The binder covered an exposed pair of strands on 3-deoxy-D-manno-octulosonate 8-phosphate phosphatase KdsC, from a Gammaproteobacteria bacterium. This surface offered a run of isoleucines, a lysine in the turn between the strands, and charged side chains in the neighbouring loops. All structures and outcomes described here came from computation, not from measurement.

Target sequence: MDSINNELIEKAKKIKLLILDVDGVMTDGGIIISKDGNESKRFFAQDGHGLVLLKNLNIELAIISGRHSEAVEYRAKELGFNIIIQNSRDKLGDFNKHFADKYQFDEVCFVGDDIVDIELMKKVGLSITVPNANYNKVIMSSDWVTPRLGGFGAVRDTCDLIILAKDHGQQSK

Starting minibinder, 63 residues: GRELSDEEIAEIVYEVVEDVEKKHGIRIRLRRYPNGEEFVAYGLDERQKELFMKEVRKKIRQR

The predicted pose of the binder on its target:
Amino acid sequence: MDSINNELIEKAKKIKLLILDVDGVMTDGGIIISKDGNESKRFFAQDGHGLVLLKNLNIELAIISGRHSEAVEYRAKELGFNIIIQNSRDKLGDFNKHFADKYQFDEVCFVGDDIVDIELMKKVGLSITVPNANYNKVIMSSDWVTPRLGGFGAVRDTCDLIILAKDHGQQSK
Amino acid sequence: GRELSDEEIAEIVYEVVEDVEKKHGIRIRLRRYPNGEEFVAYGLDERQKELFMKEVRKKIRQR
């Protein structure tokens, strides 16, 4: 699942929208409890750079998270995310509400790691998960498992795949 | 509320870990960051993470 083949490249070429889960994808999935009892998040710098590169290729960036965190809001704004959806109870429903009038499913990449992500993963044109996904059902619903872990480069690997695919498309010019 | 010491926060976190592990039949891996001020807990699904944090905040308010 972590090899890159022609079918995967063809799916990645079509991508115009990248949607990310946060916990376990942009982070390692751990809950960080700070000294005042609030929750913190740890993001990976190379992921941020990869996301900026995608934005420069006119790929839209979005978050759909089932949880809420001000840290997510600040990080996503810092990186120029277009749409930030938190407290989602139905990720496919929120996709349909916010994106379906602009994007076909085959133009959408979604990176998820948990059971609640499966419904959207099965619909998008490119579904990606991470090695730290704990459920076979999630892995079986994905087109690709990133080489690196969530919070440790999985998002950057996703960015690099899409960039690679876009370069292959330009090679046929 | 009142400000709790690092050790009071640690006691609350350990209590919640034990409570959640017992109630859900799961194992939580708890680590303390080298800075001594933060904990990280692994082994929770998304719903369990919300319940865990709610319980931590509740116990802080009660102290």

The binder's second strand and the loop before it lay alongside a target strand, with binder E37, F39 and A41 making backbone hydrogen bonds to target K35, I33 and I31, respectively. The binder's second helix lay across the same two isoleucines and reached target R67. Each round edited the working design, the best one found up to that point.

Round 1 made the edit K49→Y in the second helix, and the variant ranked far lower. The lysine had rested against target I31 and R67 and donated a hydrogen bond to the backbone of target G29. With tyrosine, the binder could not be placed reliably, which suggested that a rigid, neutral ring was a poor substitute for a flexible, positive side chain. The lysine stayed.

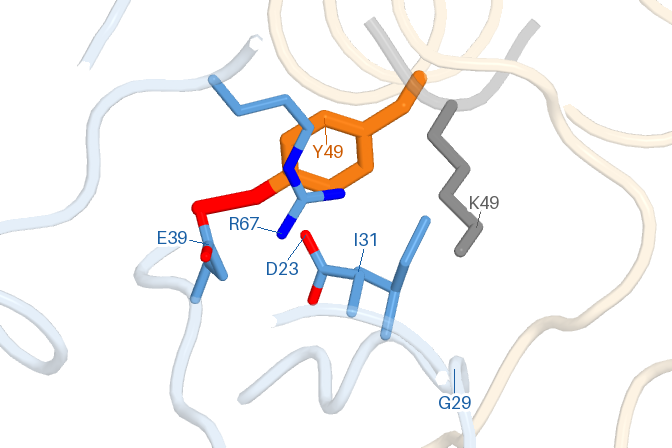
Binder edit K49→Y near target D23, G29, I31 and R67, with the old side chain gray, the new one orange and target residues blue. Each close-up shows one of several predicted models, with close polar atoms joined by dashes; only those that persist from model to model count as bonds in the text.

In round 2, the loop edit L44→K was predicted to impair binding severely and was discarded. Leucine had made a hydrophobic contact with target I31, whereas the lysine variant gave no dependable model of the complex. A charge beside that nonpolar side chain may have been costly.

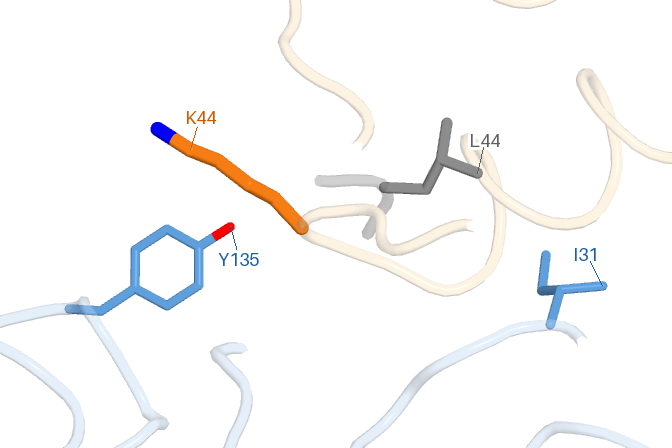
Binder edit L44→K with target I31 and Y135.

Round 3 introduced M53→V in the second helix, and the modelled interaction got stronger. Methionine had pressed against target I31, I33 and E39, which valine only grazed. Binder V56 gained a contact with target I33, while binder L44 and F52 eased away from target I31 and I33, respectively. The helix may have settled differently, although the contacts did not clearly explain the gain. V53 entered the working design.

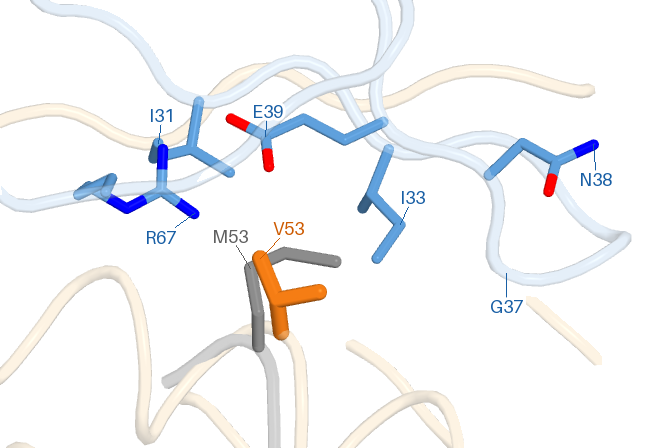
Binder edit M53→V beside target I31, I33, E39 and R67.

Round 4 combined Y33→F in a loop with E46→D in the second helix, and the pair was predicted to boost binding. Phenylalanine kept the contact with target I32 but, lacking a hydroxyl, lost the hydrogen bond to target R42. The shorter acid at position 46 stayed against target R67, gave up a hydrogen bond to the backbone of target G66, and lay near target D23 instead of D21. Binder K49 gained a salt bridge to target D23, a plausible source of the improvement. Both edits were kept, though neither could be credited alone.

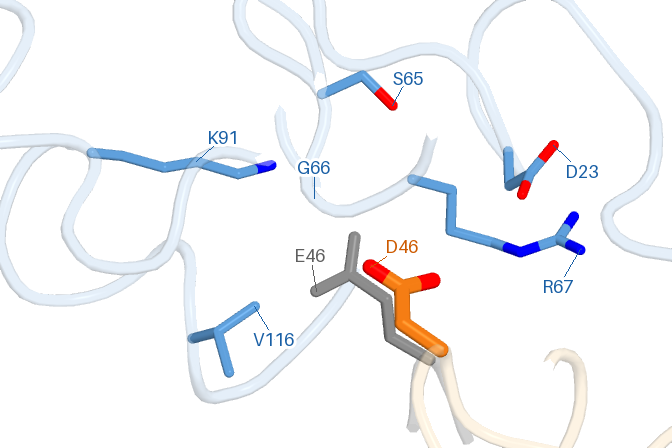
Binder edit E46→D among target D23, G66 and R67.

With I9→F in the first helix and E38→K in the second strand, the round 5 variant was expected to be a stronger binder. Isoleucine had reached only target K35, whereas the larger ring spread over target I33, S34 and K35. The new lysine kept the contact with target S34 and added target I32. Binder L4 also met target K35, although binder E37 and V53 lost some packing. Broader coverage of the strand and turn may have helped, and the two edits were carried forward together.

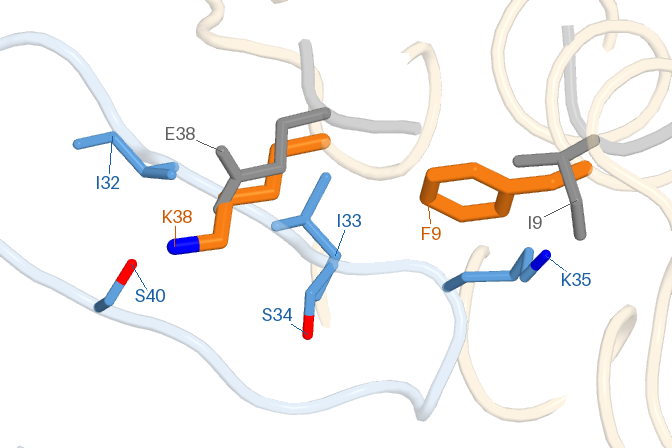
Binder edits I9→F and E38→K along target I32, I33, S34 and K35.

Round 6 tried K49→R, which left the ranking about the same and was not adopted. Arginine preserved the hydrogen bond to target G29 and the packing against target I31 and R67, but touched target D23 without a salt bridge. Unlike tyrosine, a second long, positive side chain apparently could do most of the lysine's work.

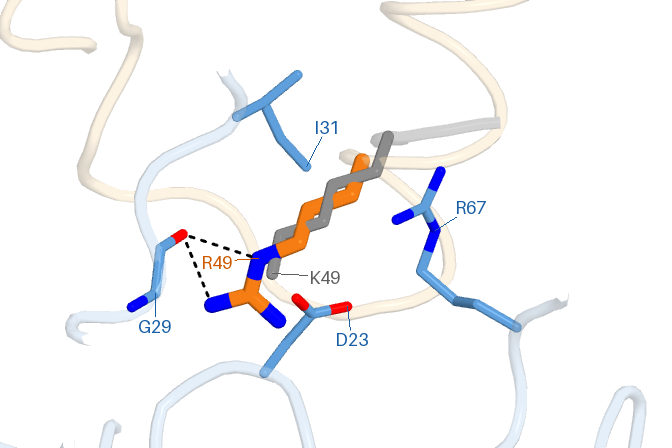
Binder edit K49→R with target D23, G29, I31 and R67.

In round 7, K38→M in the second strand and R47→I in the second helix made little difference to predicted binding. Methionine held on to target S34 but lost target I32, while isoleucine removed a positive charge near target R89 and made no lasting contact. A small loss and a small gain may have cancelled. Neither edit was kept.

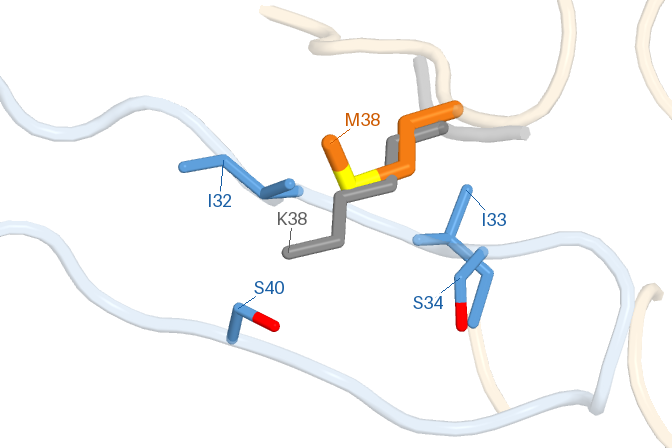
Binder edit K38→M near target I32 and S34.

Round 8 placed E50→S and K58→R in the second helix, and the modelled interaction was essentially unchanged. Serine replaced a salt bridge to target R67 with a hydrogen bond, perhaps an adequate substitute. Position 58 had no stable contact with the target before or after. The working design stood.

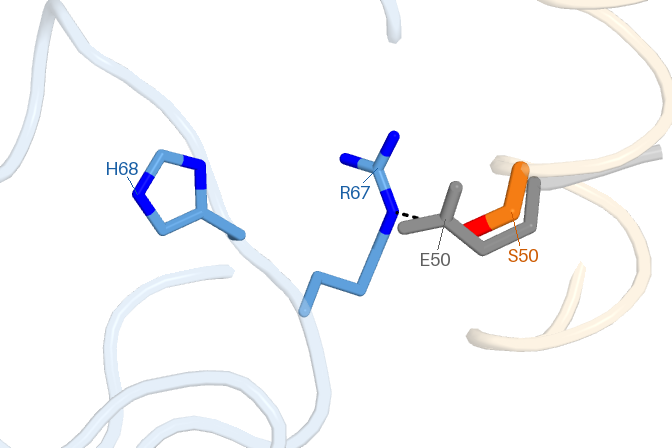
Binder edit E50→S beside target R67 and H68.

The edit in round 9, Y42→K in the second strand, was predicted to diminish binding. Tyrosine had covered target D28 and G30 while hydrogen bonding to the aspartate. Lysine formed a salt bridge with that aspartate and still touched the glycine, but binder L4 and V56 lost their packing against the target. Charge pairing seemed not to make up for the ring's broad surface, and tyrosine was retained.

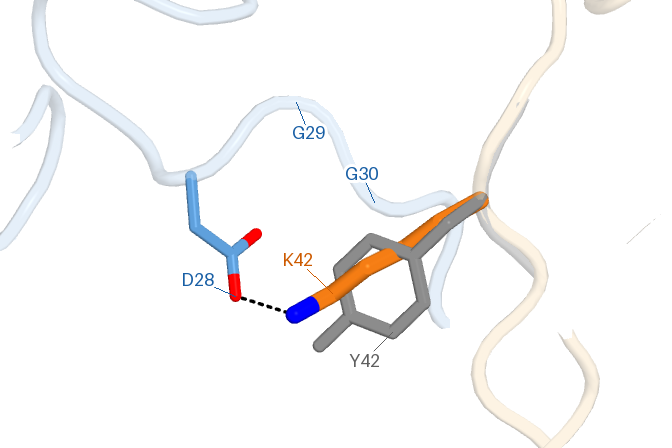
Binder edit Y42→K next to target D28, G29 and G30.

Round 10 paired L44→Y in a loop with R57→F in the second helix, and the modelled interaction got much weaker. Leucine had only brushed target I31, and tyrosine instead met target N134. Phenylalanine lay against target I33, G37, N38 and E39, but could not supply arginine's hydrogen bond to the backbone of that glycine. Binder K49 also lost its salt bridge to target D23 and its contact with target R67. These losses may have outweighed the new packing, and both edits were dropped.

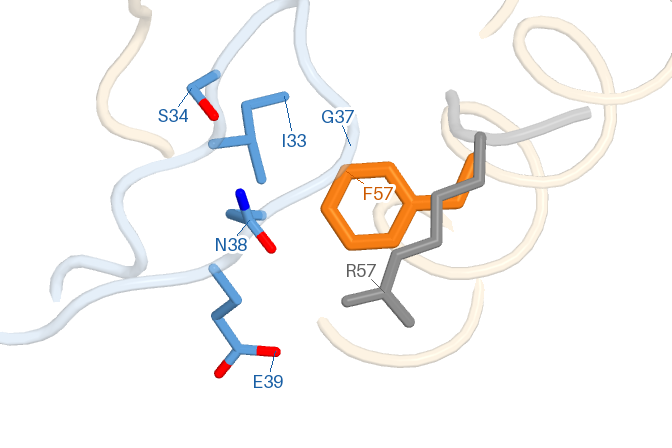
Binder edit R57→F with target I33, G37, N38 and E39.

Round 11 made S5→T and D6→N where the first helix began, with no appreciable change in rank. Position 5 skimmed target K35 either way, and asparagine turned the aspartate's salt bridge with that lysine into a hydrogen bond. A neutral polar partner appeared sufficient, but the edits were not taken up.

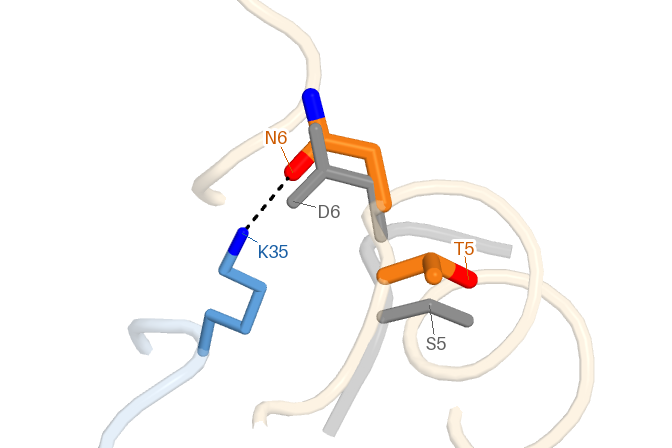
Binder edits S5→T and D6→N near target K35.

Round 12 brought S5→T and E50→S together, and the variant was expected to bind about as well as the working design. As before, threonine hardly reached target K35, and serine offered target R67 a hydrogen bond in place of a salt bridge. Both edits were set aside.

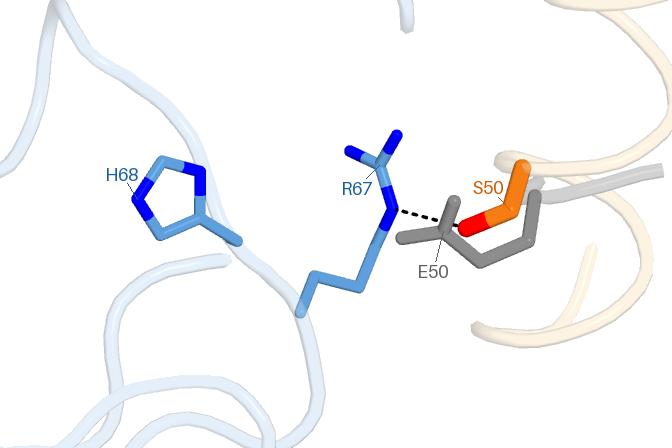
Binder edit E50→S with target R67 and H68.

In round 13, V53→Q and V56→A in the second helix left predicted binding roughly level. The longer glutamine rested on target I31 and I33, while alanine gave up most of valine's contact with the latter. Binder F52 also reached target I33, so neighbouring side chains may have shared the job of covering it. The working design kept both valines.

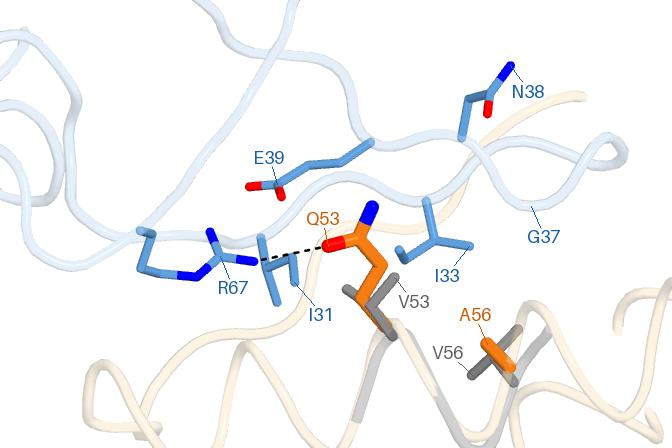
Binder edits V53→Q and V56→A beside target I31 and I33.

Round 14 combined F33→V in a loop with A41→Y in the second strand, giving what was expected to be a far weaker binder. Valine lost the ring's contact with target I32. Tyrosine kept the backbone hydrogen bond to target I31 and added packing against target I31 and I33, but binder F52 lost target I31 and binder K49 lost its bond to target G29. Crowding at position 41, the missing ring at position 33, or both could have been responsible. The pair was rejected.

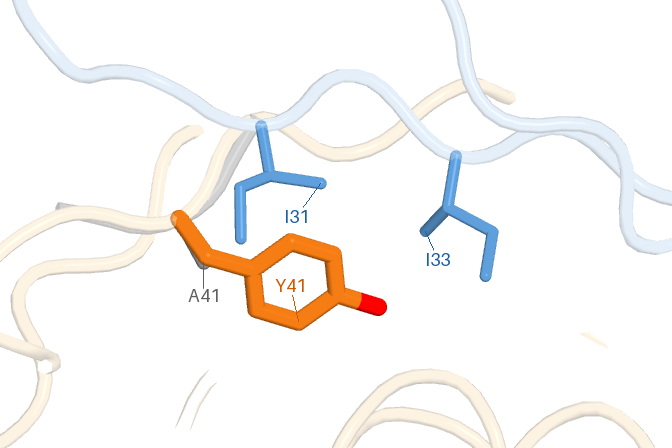
Binder edit A41→Y with target I31 and I33.

With S5→R and D6→E, the round 15 variant ranked alongside the working design and did not replace it. Both new side chains only grazed target K35, so the aspartate's salt bridge was gone. As in round 11, that bridge seemed to contribute little.

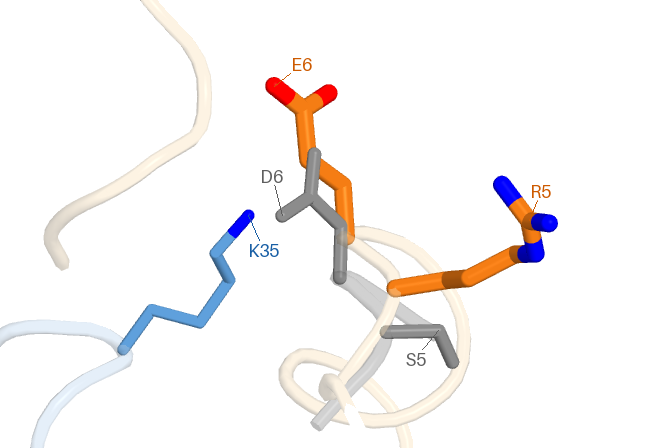
Binder edits S5→R and D6→E beside target K35.

Round 16 tested the loop edit E37→D, which was predicted neither to improve nor to impair binding. The hydrogen bond to target K35 survived, presumably because it ran between backbones. Binder K38 and V56 lost contact with target I32 and I33, respectively, at no evident cost. Glutamate remained.

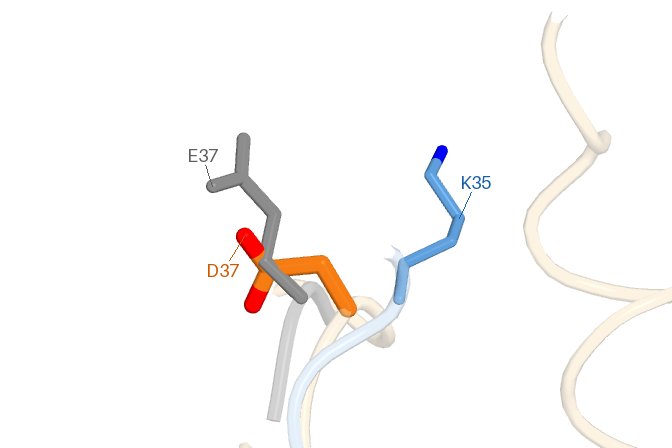
Binder edit E37→D near target K35.

After D19→E in the first helix, in round 17, the modelled interaction stayed much as it was. Neither acid made a persistent contact with the target, and the edit was not retained.

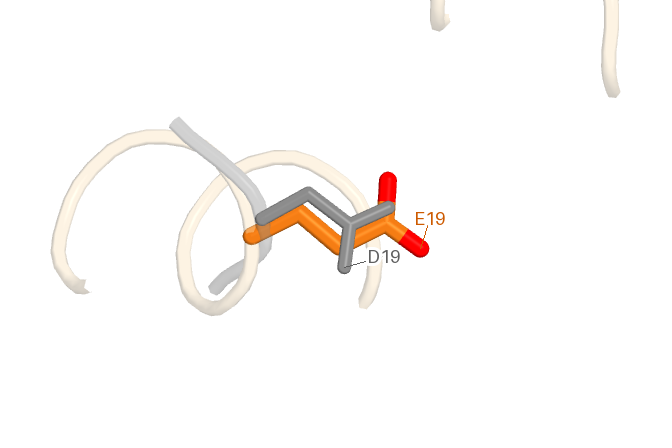
Binder edit D19→E, with no target residue near enough to show.

Round 18 put R47→P and V53→Y into the second helix, and the ranking hardly moved. Proline removed the positive charge near target R89, and tyrosine lay against target I33 and E39, which valine had only skimmed. That so large a residue was tolerated argued against small size alone as the reason for valine's earlier gain. Neither edit was adopted.

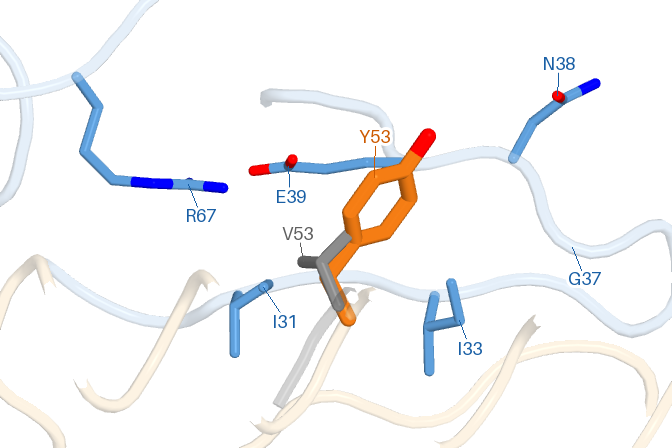
Binder edit V53→Y among target I31, I33 and E39.

The best design overall was the one from round 5, carrying I9→F, Y33→F, E38→K, E46→D and M53→V. It ranked far higher than the starting design, and its interface was predicted with confidence.

Final sequence: GRELSDEEFAEIVYEVVEDVEKKHGIRIRLRRFPNGEKFVAYGLDDRQKELFVKEVRKKIRQR

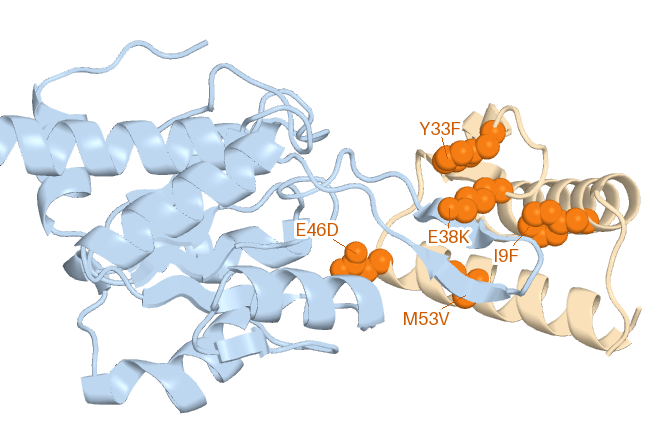
The whole final complex, with the target pale blue, the binder pale orange and the side chains that differ from the start as orange spheres.

For this target, the predictions favored a binder that paired its backbone at positions 37, 39 and 41 with the exposed strand and covered the isoleucines with nonpolar side chains. Binder F9 and V56 lay on target I33, F33 and V40 on target I32, and F52 on target I31. Position 49 called for a long, positive side chain able to reach target G29 and D23, and position 42 did better with tyrosine than with lysine over target D28. The best design also placed an aspartate at 46 against target R67, a lysine at 38 against target I32, and an arginine at 57 bonded to target G37, although none was tested alone. Valine was preferred to methionine at 53, while glutamine and tyrosine were tolerated there in paired edits.

The predictions were largely indifferent to the salt bridges from binder positions 6 and 50. They disfavored tyrosine at 49 and lysine at 42 or 44, as well as the pairs L44→Y with R57→F and F33→V with A41→Y. Both pairs added aromatic packing while disturbing the polar contacts of binder K49, which suggested a trade to avoid.